Researcher: The target is a toxin from Cocleimonas, with this sequence: MANREILLRPLAEKDLEAIYDYSYQEFGEKRAVEYIHNLNKAFIKIADNPNLGSQCNYVKSGLLSFHVISHIVFFRATKTQISIIRVLHKSMDYPRHF

The starting nanobody is: QVQLQESGGGLVQAGGSLRLSCAASGNLSSFNTMGWYRQAPGKERELVAGILSDGIIRYADSVKGRFTISRDNAKNTVYLQMNSLKPEDTAVYYCAVGKSGPRFRVDAMDYWGQGTQVTVSS

Predicted complex (target, then binder):
Amino acid sequence: MANREILLRPLAEKDLEAIYDYSYQEFGEKRAVEYIHNLNKAFIKIADNPNLGSQCNYVKSGLLSFHVISHIVFFRATKTQISIIRVLHKSMDYPRHF
Amino acid sequence: QVQLQESGGGLVQAGGSLRLSCAASGNLSSFNTMGWYRQAPGKERELVAGILSDGIIRYADSVKGRFTISRDNAKNTVYLQMNSLKPEDTAVYYCAVGKSGPRFRVDAMDYWGQGTQVTVSS
């Protein structure tokens, strides 16, 4: 059971909007809603256990990553919260987006 | 059809606290997003804090660390605890709900409450 607050940073919200809009256009509303739901479930999972994330110090010091389907969730964690920084497609050049 | 009722506004000294409540009624089964928005005189309505049914939260930068949003899904109620209030926080505060999706933007909200005035004196 997650005790950490899950905070969505502004750029991560824009990332999710873009993912939703793309999925909606290509696969319809049902698939887009399901994909966002799966990403949200991943946020809850890493809030429960941030150690599931891999360190991404080559991108930015203290940054963690977690793979979900075709995307990578980039986040930071404290004892009381996780912050979702970006949600980028696995094919992207990650340092370019930080 | 959804109805929203805000409460808890009022006049408070700078540095003080207020707790806003928004009770939602009606068929909320398709509405995942709830949030607090505010509008000061002569300004556009802006996001203060939003929360999804999953507990995922988005704060405006101007309130981060001072305000806390929470949600009681059983009561269909969203709360905004406002601490360390500043005169700049003076506004009408509105509750809103939106359909599923990752959007907290004002234009993505489907139903709005009537608003409750918050006035912070120096």

Modeller: All structures and effects on binding discussed here are computed predictions, not measurements.

Researcher: Numbering each chain sequentially, does the nanobody bind better with D54→I in CDR2?

Modeller: No, it is predicted to bind worse. The aspartate rests against target I44, and isoleucine keeps that contact while also reaching target N40. The added contact doesn't explain the decline, though trading an acidic side chain for a hydrophobic one may be costly here. D54 stays.

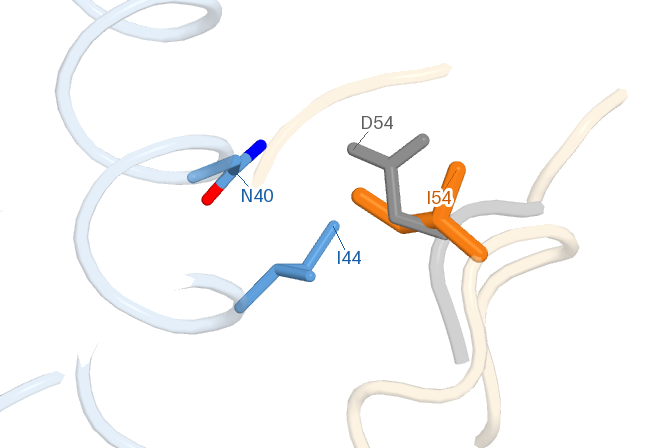
Binder D54→I beside target N40 and I44, with the old side chain gray, the new one orange and target residues blue. These views use one predicted model apiece and draw its polar contacts as dashes; the text follows the consensus of the predictions, so the two can differ.

Researcher: Is combining S53→I and I57→L in CDR2 with S100→R in CDR3 favourable or unfavourable?

Modeller: Favourable in the prediction, making this the best design so far. Neither side chain at 53 makes a lasting contact. L57, like the isoleucine, lies against target E5 and L7 and forms backbone hydrogen bonds with I6 and L8 of that strand. R100 grazes target Y20, where serine had no stable partner, and binder D54 gains contact with target N40. No single substitution can be credited from this variant alone.

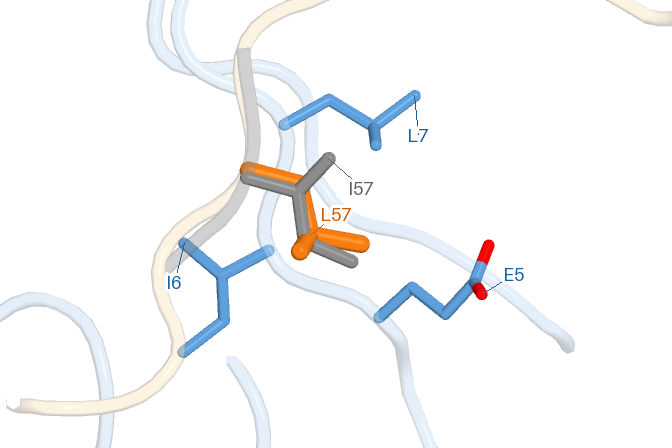
Binder I57→L beside target E5, I6 and L7.

Researcher: D54→S would impair recognition of the target. True?

Modeller: True, predicted recognition is greatly impaired. In the best design so far, D54 hydrogen-bonds to target N40. Serine still touches N40 but lacks the bond, and binder I56 loses target L8. Both serine and isoleucine remove a negative charge, which may be their shared problem. D54 is kept.

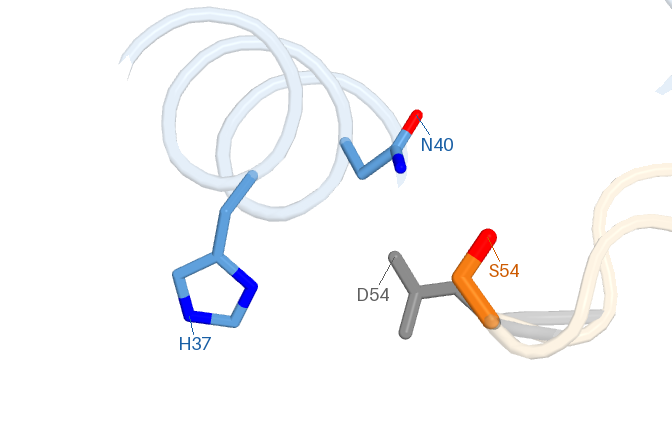
Binder D54→S near target H37 and N40.

Researcher: Is the R58→I variant, in CDR2, worse at binding than the best design so far?

Modeller: Yes, it is predicted to be worse. Arginine sits against target P10 and forms a salt bridge with target E13. Isoleucine touches target L8 and E13 but cannot pair with the charge, a likely cost. Elsewhere, binder D54 loses target N40, binder R103 trades its bridge to target E17 for contact with Y20, and binder R105 gains a bridge to target D21. R58 stays.

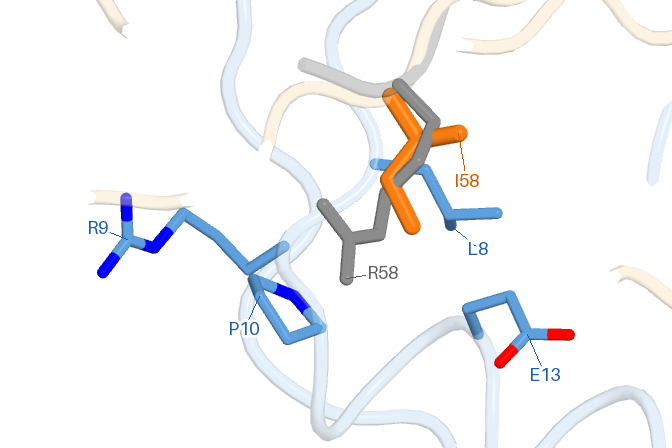
Binder R58→I with target L8, R9, P10 and E13.

Researcher: Does the nanobody bind better with I56→L, L57→F and Y59→S together in CDR2?

Modeller: No, modelled binding is far worse, and the nanobody shifts position. I56 nestles among target I6, L8, N40 and F43, whereas leucine reaches only N40. F57 loses the backbone pairing with the target strand, and S59 loses the tyrosine's contact with target L7. Binder D54 and R58 also part from target N40 and P10, respectively. This stretch seems to need a close fit, but the blame can't be divided. All three are dropped.

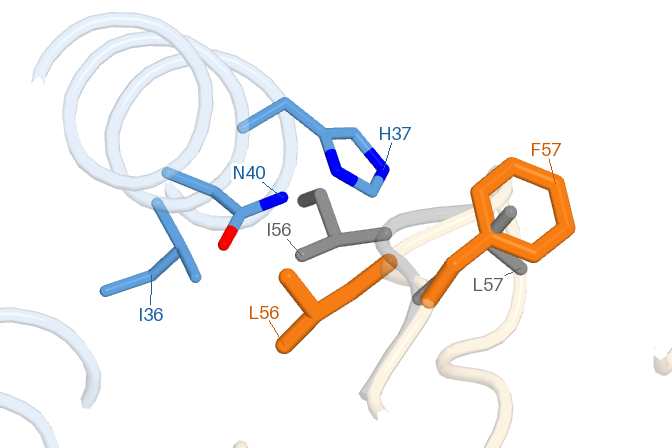
Binder I56→L and L57→F near target I36, H37 and N40, with the old binder laid onto the new pose.

Researcher: Is G101→I in CDR3 favourable or unfavourable for binding?

Modeller: Strongly unfavourable, by prediction. Glycine only brushes target Y20. Isoleucine reaches target I36 and binder P102 gains target E17, but binder I56 loses target L8. Glycine permits backbone shapes that a branched residue resists, so the loop may need that freedom more than extra hydrophobic contact. G101 remains.

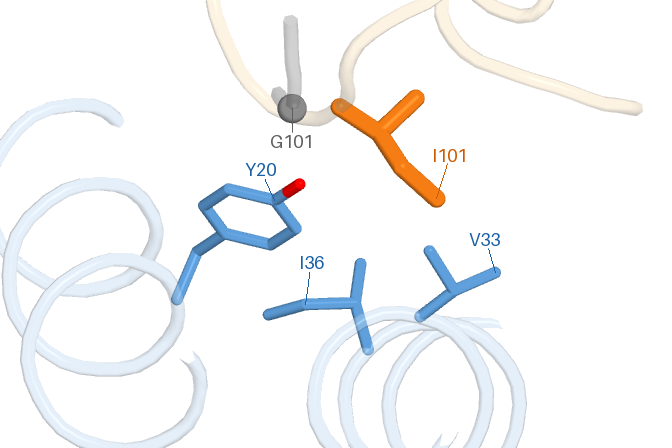
Binder G101→I with target Y20, V33 and I36.

Researcher: P102→Y, R103→A and R105→E, all in CDR3, would impair recognition. True?

Modeller: True, expected recognition is severely impaired. In the best design so far, P102 fits against target L16, Y20 and I36, R103 forms salt bridges with target E17 and D21, and R105 also pairs with E17. The variant can't be placed reliably, so its contacts are unknown. Removing both positive charges and adding a negative one beside an acidic helix is a plausible cause, though the bulky tyrosine could contribute. None is kept.

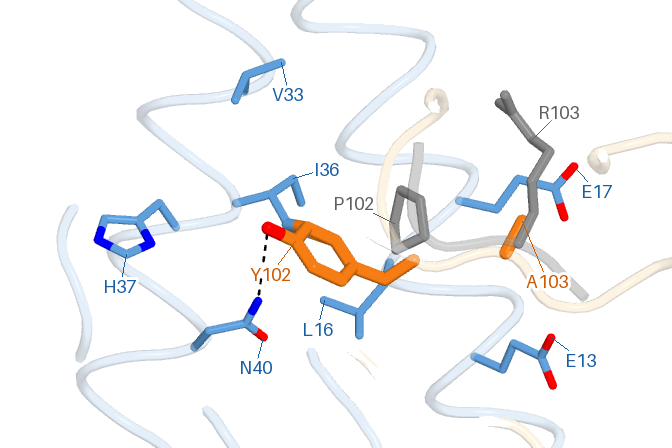
Binder P102→Y and R103→A with target residues including E13, L16, E17 and I36.

Researcher: Is R105→H alone worse for binding than the best design so far?

Modeller: Yes, it is computed to be worse. Histidine, shorter and mostly uncharged, gives up the salt bridge to target E17 and only skims target E13, which probably explains some of the decline. Binder F31 gains target V33 and binder I53 gains target H37 and N40, while binder D54 and P102 lose target N40 and I36, respectively. R105 stays.

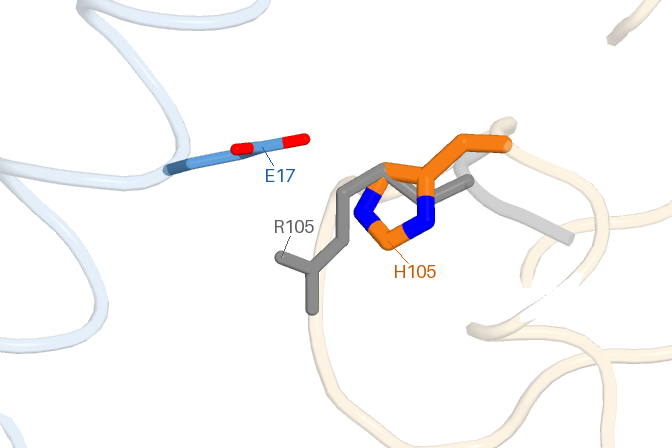
Binder R105→H beside target E17.

Researcher: Does the nanobody bind better with R103→W?

Modeller: No, predicted binding is far worse. Tryptophan leans on target Y20 in place of the arginine's salt bridges to target E17 and D21. Binder D54 also moves from target N40 to I44, and binder I56 loses target L8. An aromatic contact appears to be a poor exchange for charge pairing on this helix, and R103 is retained.

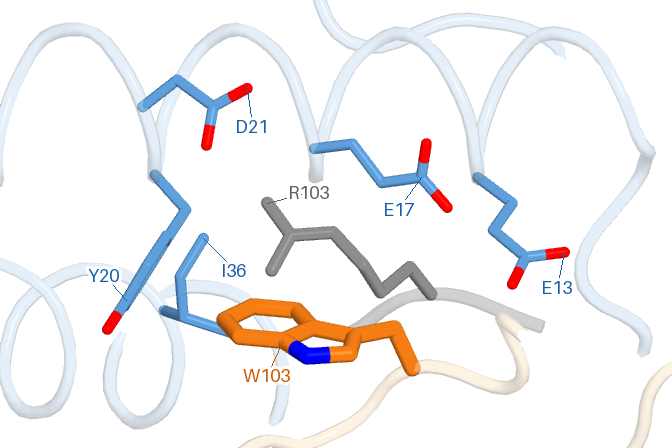
Binder R103→W with target E13, E17, Y20, D21 and I36.

Researcher: Is L57→I, restoring the starting residue, favourable or unfavourable?

Modeller: Very unfavourable in the model. Isoleucine keeps the backbone bonds to target I6 and L8 and the contact with L7, but no longer lies against target E5. Binder Y59 gains a hydrogen bond to E5 and binder F31 meets target V33, while binder P102 loses target I36 and R103 its bridge to target E17. Branching next to the backbone may alter how the nanobody sits. Leucine stays, and probably contributed to the earlier triple substitution's gain.

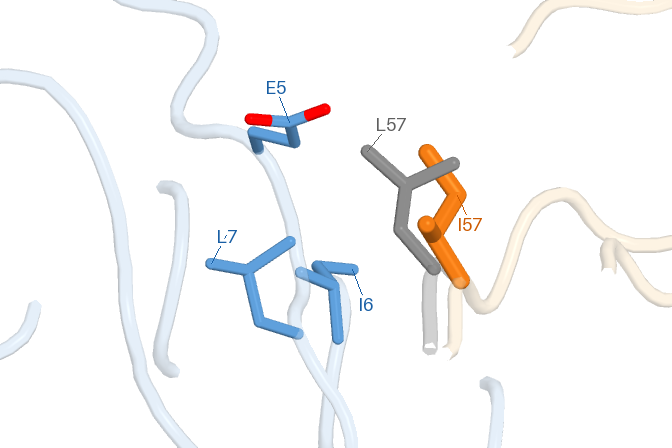
Binder L57→I beside target E5, I6 and L7.

Researcher: G98→L in CDR3 would impair recognition. True?

Modeller: Not true; recognition is predicted to improve, and this becomes the best design so far. Neither glycine nor leucine has a persistent target contact, but binder R100 now settles against target E29 and forms a salt bridge. The leucine may act indirectly, shaping the loop so that the arginine reaches its partner.

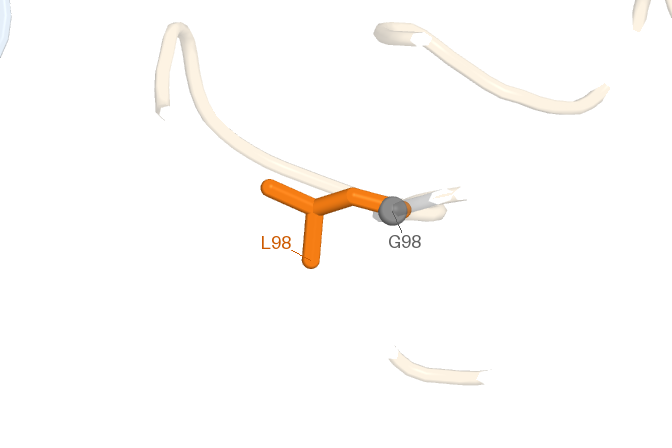
Binder G98→L, with no target residue close enough to be drawn.

Researcher: Is the F104→R variant, in CDR3, worse at binding than that design?

Modeller: Yes, far worse by prediction. Phenylalanine lies against target E13 and hydrogen-bonds to it through the backbone. With arginine, no dependable binding arrangement emerges. A positive charge might seem suited to a glutamate neighbour, but the ring may be needed to support the loop's shape. F104 stays.

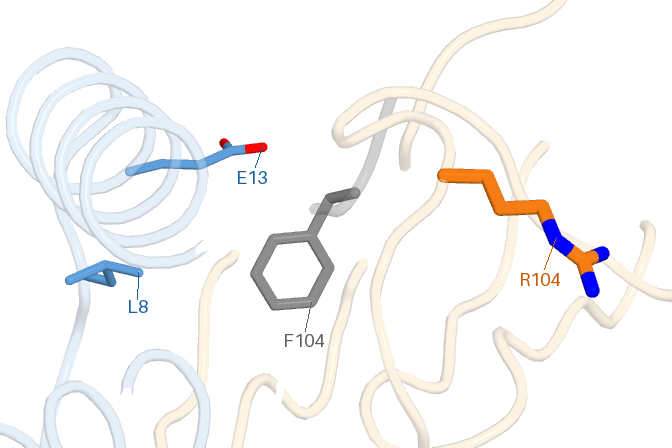
Binder F104→R near target L8 and E13, with the variant laid onto the earlier design's pose.

Researcher: Does the nanobody bind better with R105→N?

Modeller: No, it is expected to bind far worse. Asparagine makes only glancing contact with target E13 and E17, and the salt bridge to E17 is gone. Together with the histidine result, this suggests that polarity is not enough and that arginine's reach and charge matter. R105 is kept.

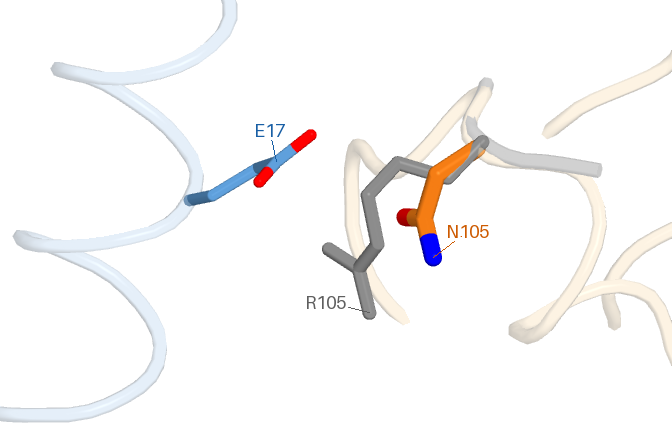
Binder R105→N beside target E17.

Researcher: Is D54→E favourable or unfavourable for binding?

Modeller: Favourable, as modelled, and it joins the best design so far. Glutamate gives up the aspartate's hydrogen bond to target N40 and has no regular partner of its own. However, neighbouring binder I53 now rests on target I36, H37 and N40, while binder D61 loses a salt bridge to target R9. The hydrogen bond is evidently dispensable. Glutamate may let I53 settle onto the helix while preserving the charge that isoleucine and serine lack.

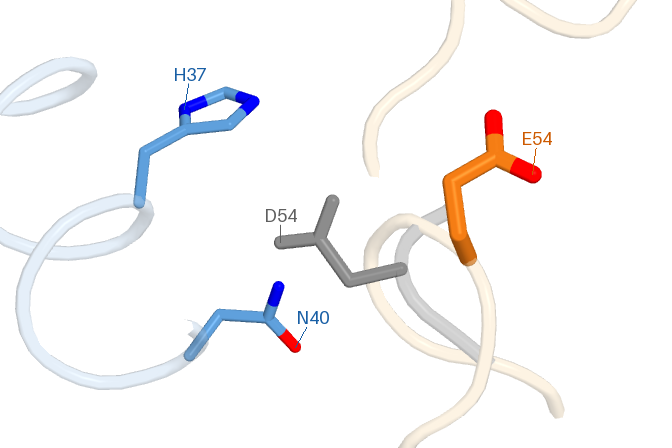
Binder D54→E near target H37 and N40.

Researcher: M34→V in CDR1 would impair recognition. True?

Modeller: Not true; predicted recognition stays about the same. Neither side chain engages the target consistently, so exchanging one hydrophobic residue for another here seems to matter little. The best design so far keeps M34.

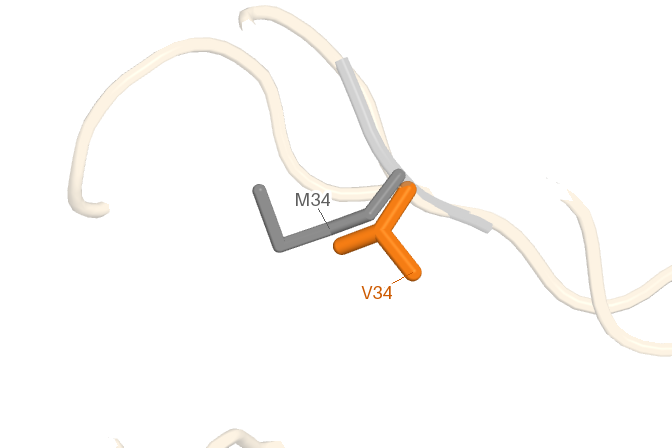
Binder M34→V, with no target residue near enough to be drawn.

Researcher: Is a variant with N32→I in CDR1, plus I56→W and R58→F, worse than the best design so far?

Modeller: Yes, its computed binding is worse. I32 loses the asparagine's faint contact with target V33 and H37. W56 keeps the isoleucine's partners, adds target L16 and L39, and hydrogen-bonds to target N40. F58 retains target P10 but loses the salt bridge to E13. Binder F104 also loses its backbone bond to target E13, and binder I53 loses target H37. The losses around E13 may outweigh the tryptophan's extra contacts, but the effects aren't separable. None carries forward.

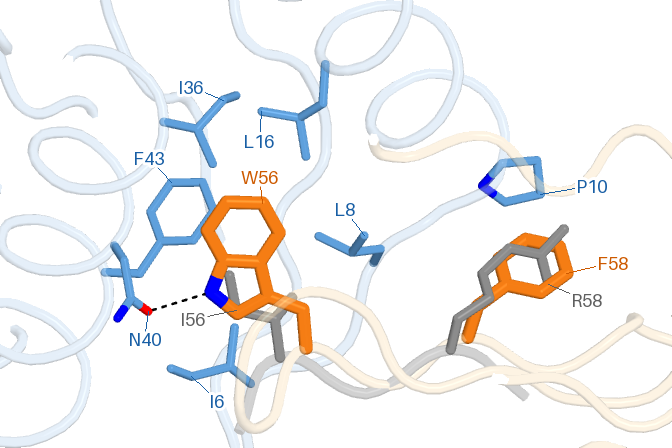
Binder I56→W and R58→F with target residues including I6, L8, P10, L16, N40 and F43.

Researcher: Does the nanobody bind better with D107→G in CDR3?

Modeller: No, predicted binding is about the same. Neither residue holds a target contact, and removing this negative charge brings no evident benefit, despite the acidic helix that the loop faces. D107 stays.

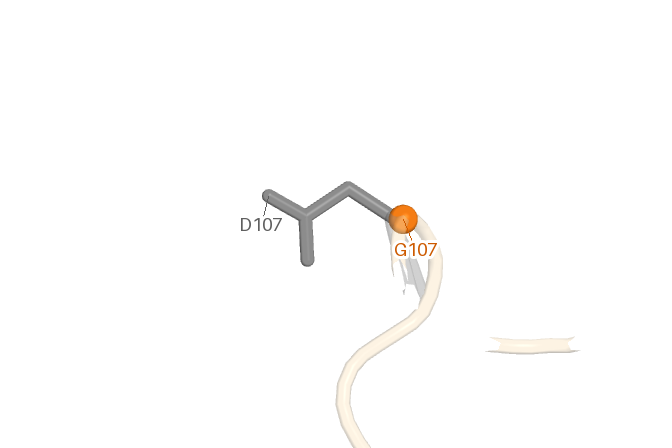
Binder D107→G, with no target residue within drawing range.

Researcher: Is F104→P favourable or unfavourable?

Modeller: Highly unfavourable in the prediction, with no trustworthy placement on the target. Proline removes the ring that lies against target E13, restricts the backbone and has no amide hydrogen to donate. Since arginine also fares badly, loss of the ring is the simpler shared explanation. F104 remains.

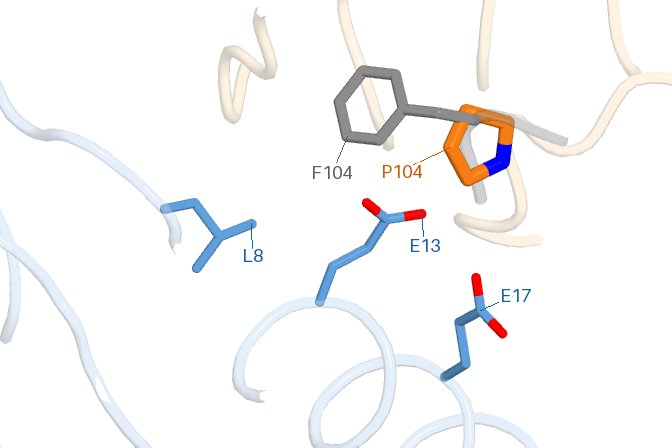
Binder F104→P with target L8, E13 and E17.

Researcher: Which design is best overall?

Modeller: The one carrying S53→I, D54→E, I57→L, G98→L and S100→R. It is predicted to bind far better than the start, with a confidently modelled interface. Its sequence is: QVQLQESGGGLVQAGGSLRLSCAASGNLSSFNTMGWYRQAPGKERELVAGILIEGILRYADSVKGRFTISRDNAKNTVYLQMNSLKPEDTAVYYCAVLKRGPRFRVDAMDYWGQGTQVTVSS

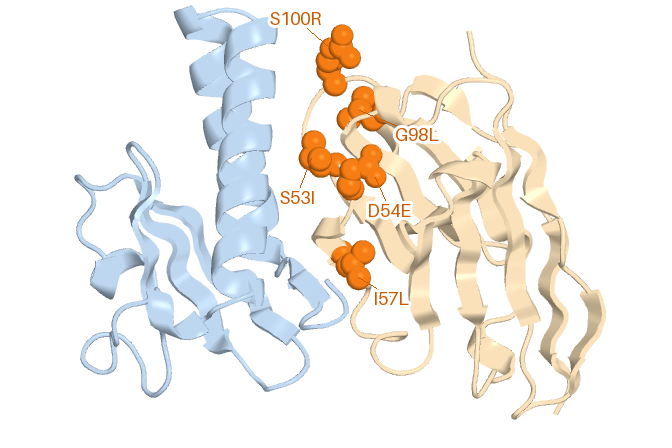
The whole final complex, with the target pale blue, the binder pale orange and side chains that differ from the start as orange spheres.

Researcher: What does this target want from a binder?

Modeller: In CDR2, the predictions favour closely fitting hydrophobic side chains: I53 on the helix carrying target I36, H37 and N40, I56 among target I6, L8 and F43, and L57 paired with the target strand, with Y59 against target L7. They also favour an acidic residue at binder position 54, preferably glutamate.

Arginines suit the target's acidic residues, with binder R58 pairing with E13, R100 with E29, R103 with E17 and D21, and R105 with E17. CDR3 appears to benefit from leucine at 98, glycine at 101 and phenylalanine at 104, while P102 sits against target L16 and Y20.

The predictions argue against removing the charges at binder positions 58, 103 and 105, placing isoleucine at 57 or 101, or replacing the ring at 104 with arginine or proline. Extra hydrophobic contact is not favoured where it costs those salt bridges.